# Designing an antibody Fv against a bacterial ANR family transcriptional regulator

Target sequence: MNGFRNSSRNGQVWRYQSAGSRAVILEVSGRWMEAAEAWRRAAGVAPRTDWQQFARKRAEHCHRRCRGRV

Starting heavy (HC) and light (LC) chains, each numbered sequentially: VH: EVQLVESGGGLVQPGGSLRLSCAASGYTFGNSIIHWVRQAPGKGLEWIGGILPFPGITIFSPKFKGRFTISADTSKNTAYLQMNSLRAEDTAVYYCARLDDDGALDYWGQGTLVTVSS VL: DIQMTQSPSSLSASVGDRVTITCRASSSDSSISSHWYQQKPGKAPKLLIYSDSNLQSGVPSRFSGSRSGTDFTLTISSLQPEDFATYYCQQFDDSATFGQGTKVEIK

All structures and outcomes here are computed predictions, untested by experiment.

## Round 1: HC Ile57→Phe + HC Asp101→Asn

Problem: What happens when CDR-H2 gains a ring and CDR-H3 loses a charge?

Solution: The pair is predicted to bind far worse. HC Ile57 lay against target Tyr16, Gly20, Ser21 and Trp39, while HC Asp101 grazed Trp32 and Arg65. The variant cannot be placed reliably, and either mutation could be responsible.

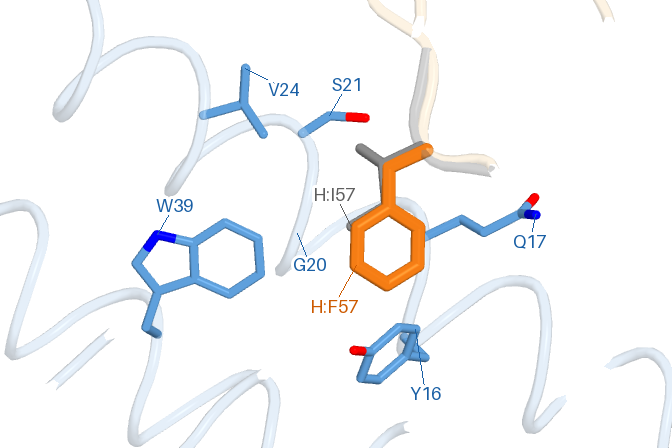
HC Ile57→Phe overlaid on the earlier pose near Tyr16, Gly20 and Trp39, with the old side chain gray, the new orange and the target blue. Each close-up shows one of several predicted models, with close polar atoms joined by dashes; the text follows the consensus of the predictions, so the two can differ.

## Round 2: HC Ile59→Leu

Problem: Are these isomers interchangeable in CDR-H2?

Solution: Leucine is computed to be strongly unfavorable. Isoleucine rested on target Ser21, Val24 and Ile25, whereas leucine yields no trustworthy complex. Their greasiness is similar, so branching probably matters.

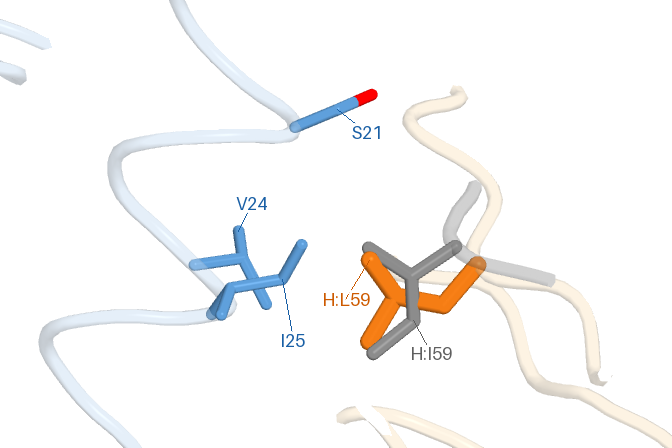
HC Ile59→Leu beside target Ser21, Val24 and Ile25.

## Round 3: HC Leu99→Phe

Problem: How does an aromatic ring fare in CDR-H3?

Solution: It is predicted to bind better and becomes the running best. Like leucine, it meets target Val28. Elsewhere, HC Leu52 reaches target Val24 and HC Asp101 hydrogen-bonds to His61, so the benefit may be indirect.

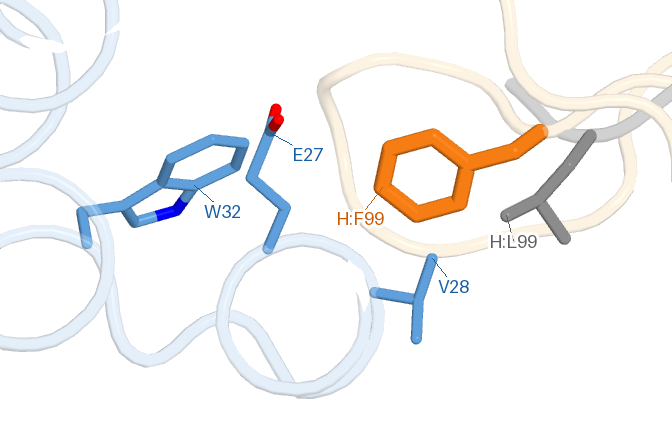
HC Leu99→Phe near target Glu27, Val28 and Trp32.

## Round 4: HC Phe54→Asp + LC Ser31→Asn

Problem: What follows from an acid in CDR-H2 and an amide in CDR-L1?

Solution: Predicted binding is far worse. The HC ring pressed against target Phe54, which aspartate only brushes. LC position 31 loses its faint contact with target Ser29 and Arg31. Lost aromatic packing is the likelier cause, though neither mutation is isolated.

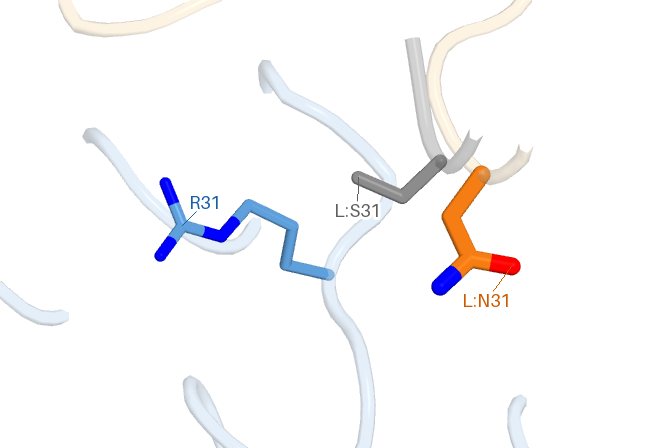
LC Ser31→Asn near target Arg31.

## Round 5: HC Ile57→His

Problem: Does a polar ring suit this CDR-H2 position?

Solution: The variant is predicted to bind worse. Histidine keeps target Gly20 and Trp39, adds Tyr16 and hydrogen-bonds to Gln17, but gives up Ser21 and Val24. The new bond apparently cannot replace isoleucine's nonpolar fit.

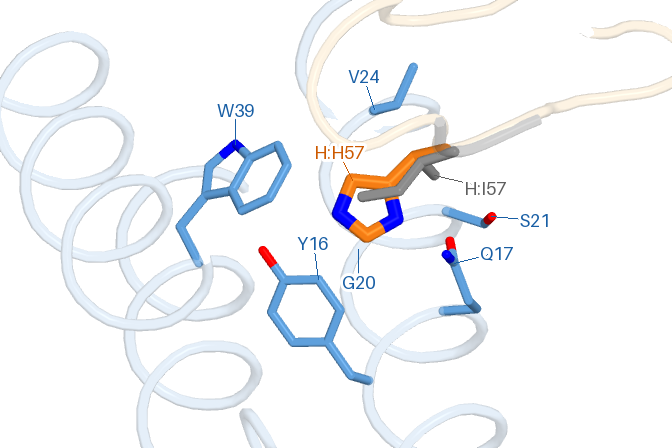
HC Ile57→His among target Tyr16, Gln17, Val24 and Trp39.

## Round 6: HC Ile59→Pro + LC Asp93→Phe

Problem: What about proline in CDR-H2 with phenylalanine in CDR-L3?

Solution: Together they are computed to be highly unfavorable. No dependable pose remains to show HC position 59's former packing or LC Asp93's salt bridge to target Arg31. Round 2 makes proline a suspect, without proving it.

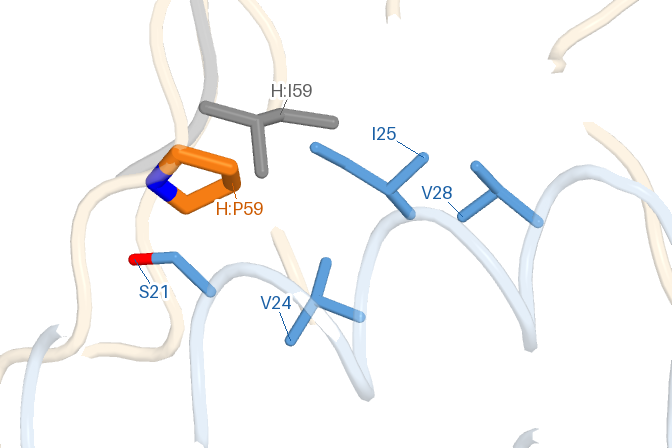
HC Ile59→Pro near target Ser21, Val24 and Ile25.

## Round 7: HC Phe54→Gly

Problem: What does removing this CDR-H2 side chain do?

Solution: Glycine is predicted to bind worse. Contact with target Phe54 disappears, and neighboring HC Pro55 loses target Tyr16 and Trp51. The ring seems to seat the loop on this aromatic patch.

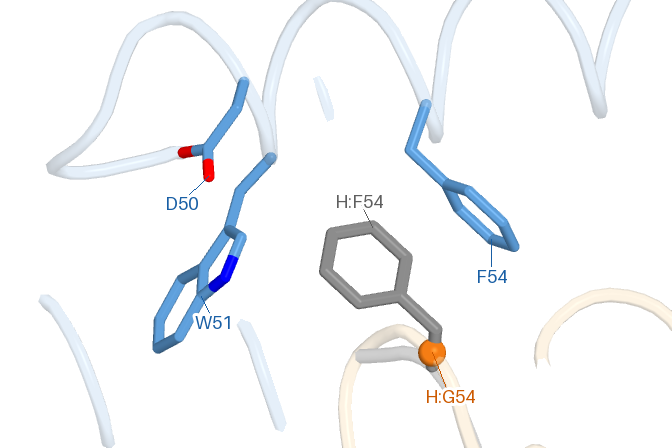
HC Phe54→Gly near target Asp50, Trp51 and Phe54.

## Round 8: HC Asp102→Phe + LC Ser31→Arg

Problem: How do a CDR-H3 ring and a CDR-L1 positive charge combine?

Solution: Predicted binding is about the same, so the running best stays. HC Phe102 leans on target Arg65, whose salt bridge passes from HC Asp102 to Asp101. LC Arg31 pairs with target Glu34 but approaches the like-charged target Arg31. Gains and costs may cancel.

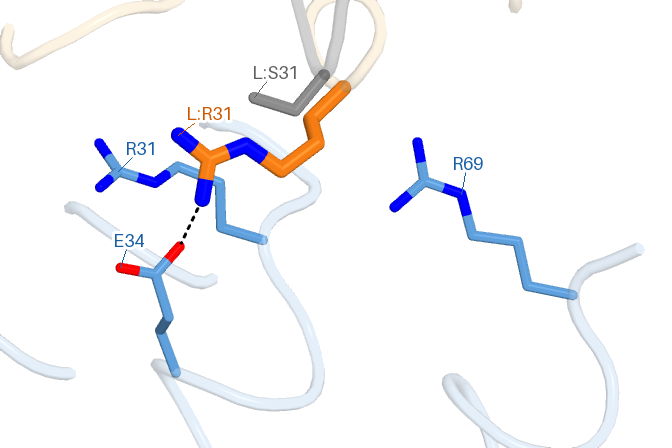
LC Ser31→Arg near target Arg31, Glu34 and Arg69.

## Round 9: HC Ile33→Phe

Problem: How does extra bulk fare in CDR-H1?

Solution: The model predicts far worse binding. Isoleucine sat against target Val24, and the variant finds no credible pose. The ring may be too large here.

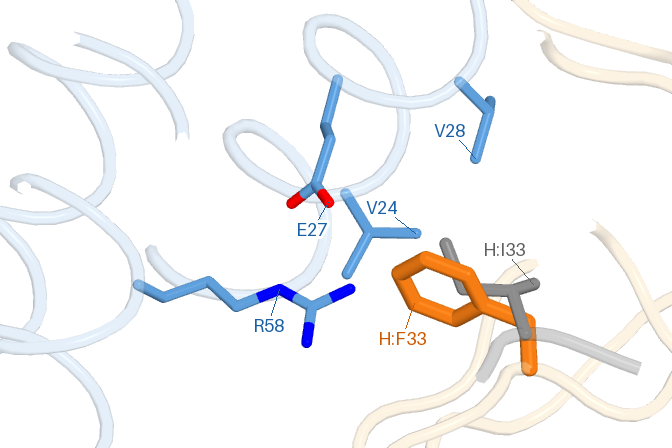
HC Ile33→Phe near target Val24, Val28 and Arg58.

## Round 10: HC Phe54→Asn + LC Ser31→Arg

Problem: What if that arginine accompanies an amide in CDR-H2?

Solution: This combination is computed to be unfavorable. Asparagine scarcely reaches target Phe54, and HC Pro55 loses Trp51. LC Arg31 again sits by target Glu34 and Arg31. Round 7 suggests that the missing ring is the cause.

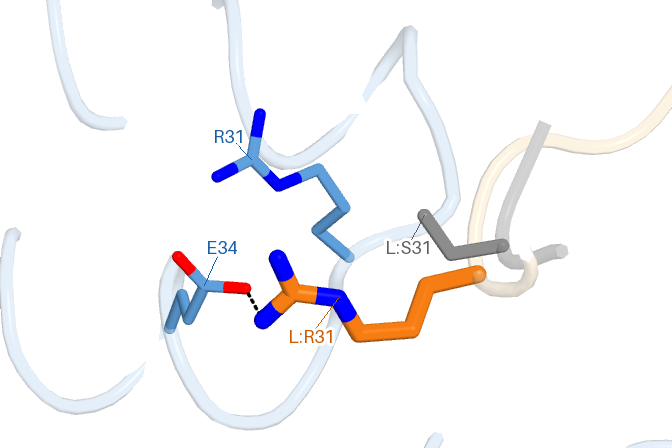
LC Ser31→Arg beside target Arg31 and Glu34.

## Round 11: HC Asn31→Lys + LC Asp93→Tyr

Problem: What do lysine in CDR-H1 and tyrosine in CDR-L3 bring?

Solution: The pair is predicted to bind better and joins the running best. HC position 31 keeps its backbone hydrogen bond to target Arg58. LC Tyr93 trades a salt bridge with target Arg31 for packing and hydrogen bonds, while LC Asp94 picks up the bridge. This fuller embrace of arginine may help, but lysine could contribute too.

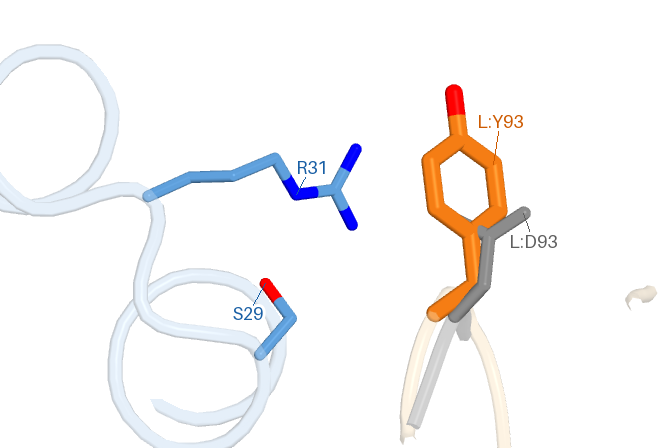
LC Asp93→Tyr near target Ser29 and Arg31.

## Round 12: LC Ser31→Asp

Problem: Does a negative charge suit CDR-L1?

Solution: Computed binding is essentially unchanged, and serine stays. Serine touched target Arg31, but aspartate makes no lasting contact despite its complementary charge. This position appears peripheral.

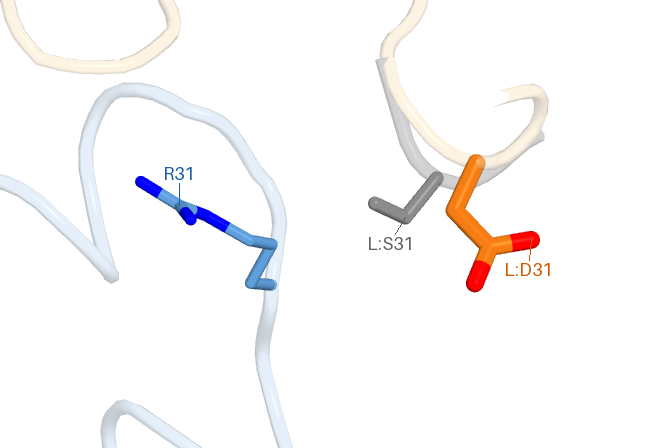
LC Ser31→Asp near target Arg31.

## Round 13: HC Phe99→Thr + HC Asp102→Pro

Problem: How does CDR-H3 respond to a smaller residue and a rigid one?

Solution: The result is computed to be favorable, and both mutations carry forward. Threonine only skims target Val28, where phenylalanine packed. Proline exchanges the Arg65 salt bridge for packing on target Gly30 and Trp32. HC Gly103 gains a backbone-to-backbone hydrogen bond with Val28, while HC Asp101 loses hydrogen bonds to His61 and Arg65 and leaves the like-charged Glu27. The loop probably resettles, with neither mutation separately creditable.

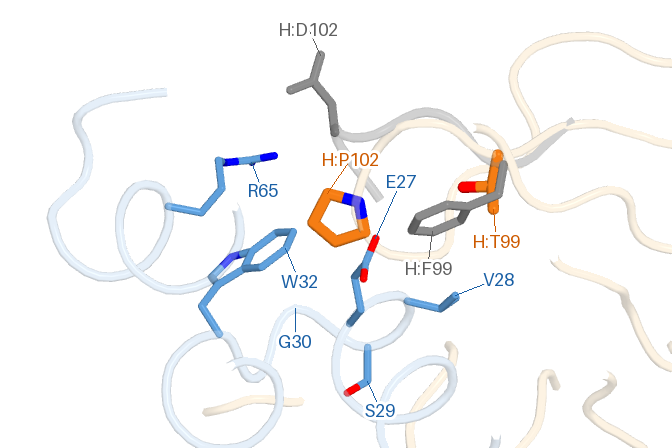
HC Phe99→Thr + HC Asp102→Pro near target Val28, Gly30 and Trp32, with the old binder overlaid on the new pose.

## Round 14: HC Lys31→Asp + HC Gly103→Val

Problem: What comes of reversing a CDR-H1 charge while enlarging a CDR-H3 glycine?

Solution: The prediction barely moves, so neither is kept. HC position 31 still bonds to target Arg58 through its backbone. Valine replaces glycine's hydrogen bond with packing on target Val28 and Trp32, perhaps an even trade.

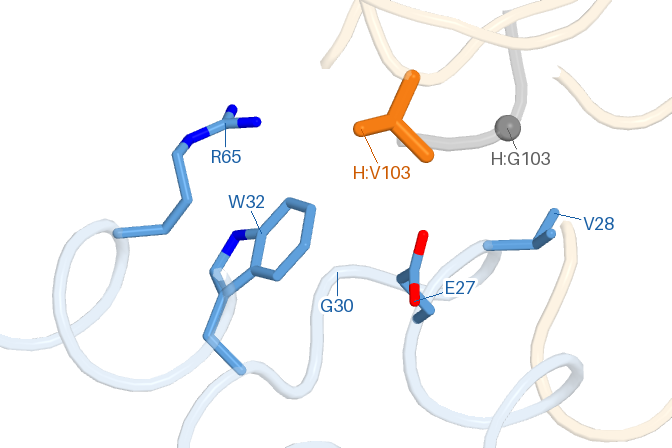
HC Gly103→Val near target Val28 and Trp32.

## Round 15: HC Gly103→Arg

Problem: What about a long, charged side chain there?

Solution: Arginine is predicted to bind worse. It also swaps the backbone bond for contact with target Val28 and Trp32, but HC Pro102 loses Trp32. Its length may crowd the proline away.

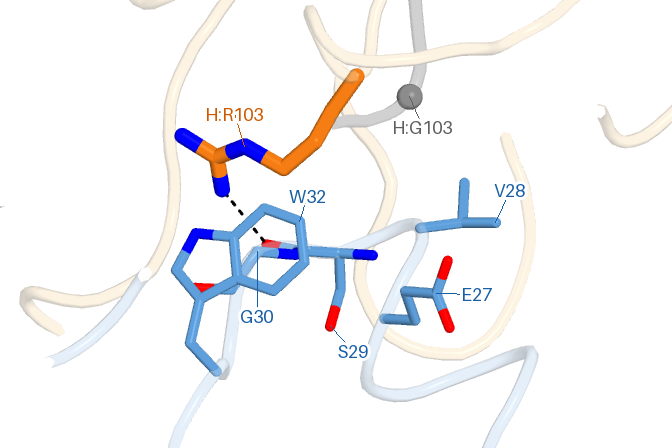
HC Gly103→Arg near target Glu27, Val28 and Trp32.

## Round 16: HC Ile59→Leu + LC Tyr93→Phe

Problem: What happens when an isomer swap accompanies removal of a hydroxyl?

Solution: Far worse binding is predicted. Leucine retains target Ser21, Val24 and Ile25, yet HC Leu52 and Ile57 both lose Val24. LC Phe93 keeps its packing and backbone bond to target Arg31 but loses the other hydrogen bond. Given round 2, leucine alone might suffice.

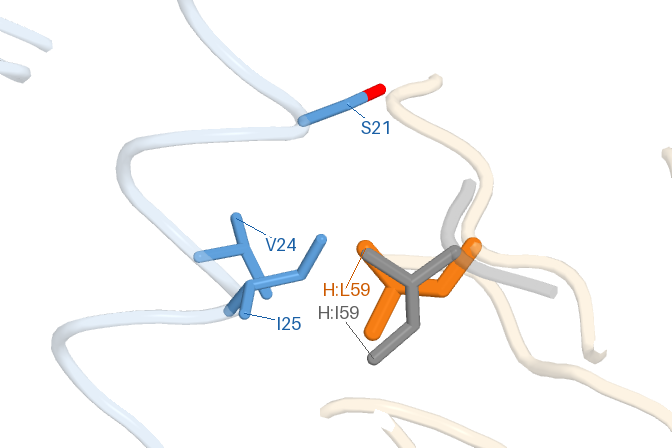
HC Ile59→Leu beside target Ser21, Val24 and Ile25.

## Round 17: HC Thr58→Ser

Problem: Does this CDR-H2 methyl group matter?

Solution: The mutation is computed to be roughly neutral and is not kept. Threonine's backbone hydrogen-bonded to target Ser21, which serine merely grazes, suggesting that bond contributes little.

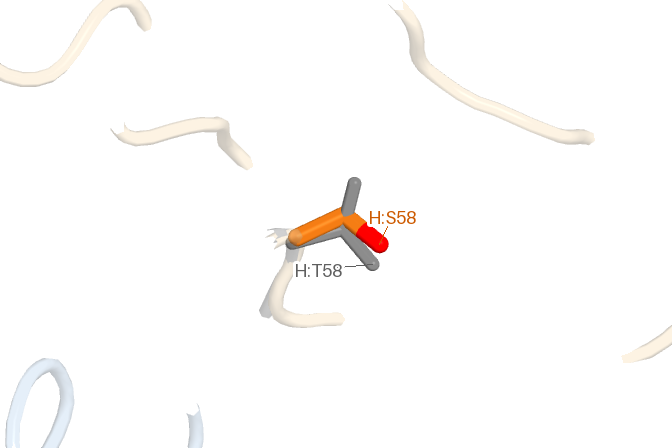
HC Thr58→Ser, with no target residue close enough to draw.

## What the predictions favor

The best design, from round 13, is predicted to bind far better than the start, with a confidently modelled interface. It carries HC Asn31→Lys + HC Leu99→Thr + HC Asp102→Pro + LC Asp93→Tyr.

Final sequence: VH: EVQLVESGGGLVQPGGSLRLSCAASGYTFGKSIIHWVRQAPGKGLEWIGGILPFPGITIFSPKFKGRFTISADTSKNTAYLQMNSLRAEDTAVYYCARTDDPGALDYWGQGTLVTVSS VL: DIQMTQSPSSLSASVGDRVTITCRASSSDSSISSHWYQQKPGKAPKLLIYSDSNLQSGVPSRFSGSRSGTDFTLTISSLQPEDFATYYCQQFYDSATFGQGTKVEIK

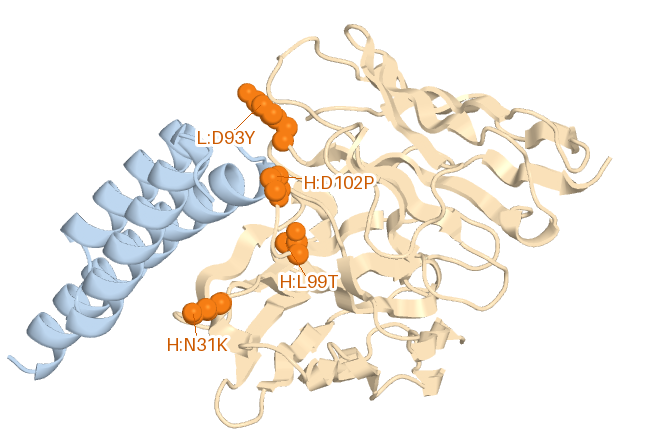
The final complex, with the target pale blue, the binder pale orange and the changed side chains as orange spheres.

The predictions favor a closely fitted nonpolar core: isoleucines at HC 33, 57 and 59 around target Val24, with HC Phe54 and Pro55 on the aromatic patch at target Trp51 and Phe54. In CDR-H3, they favor Thr99 together with Pro102, which covers target Gly30 and Trp32, and a small residue at 103.

The target's arginines take polar partners: LC Tyr93 at Arg31, LC Asp94 at Arg22 and Arg31, HC Asp101 at Arg65, and the HC 31 backbone at Arg58. Position 31 on either chain appears tolerant.

The models disfavor rings at HC 33 or 57, losing the ring at HC 54, arginine at HC 103, and even the conservative leucine at HC 59.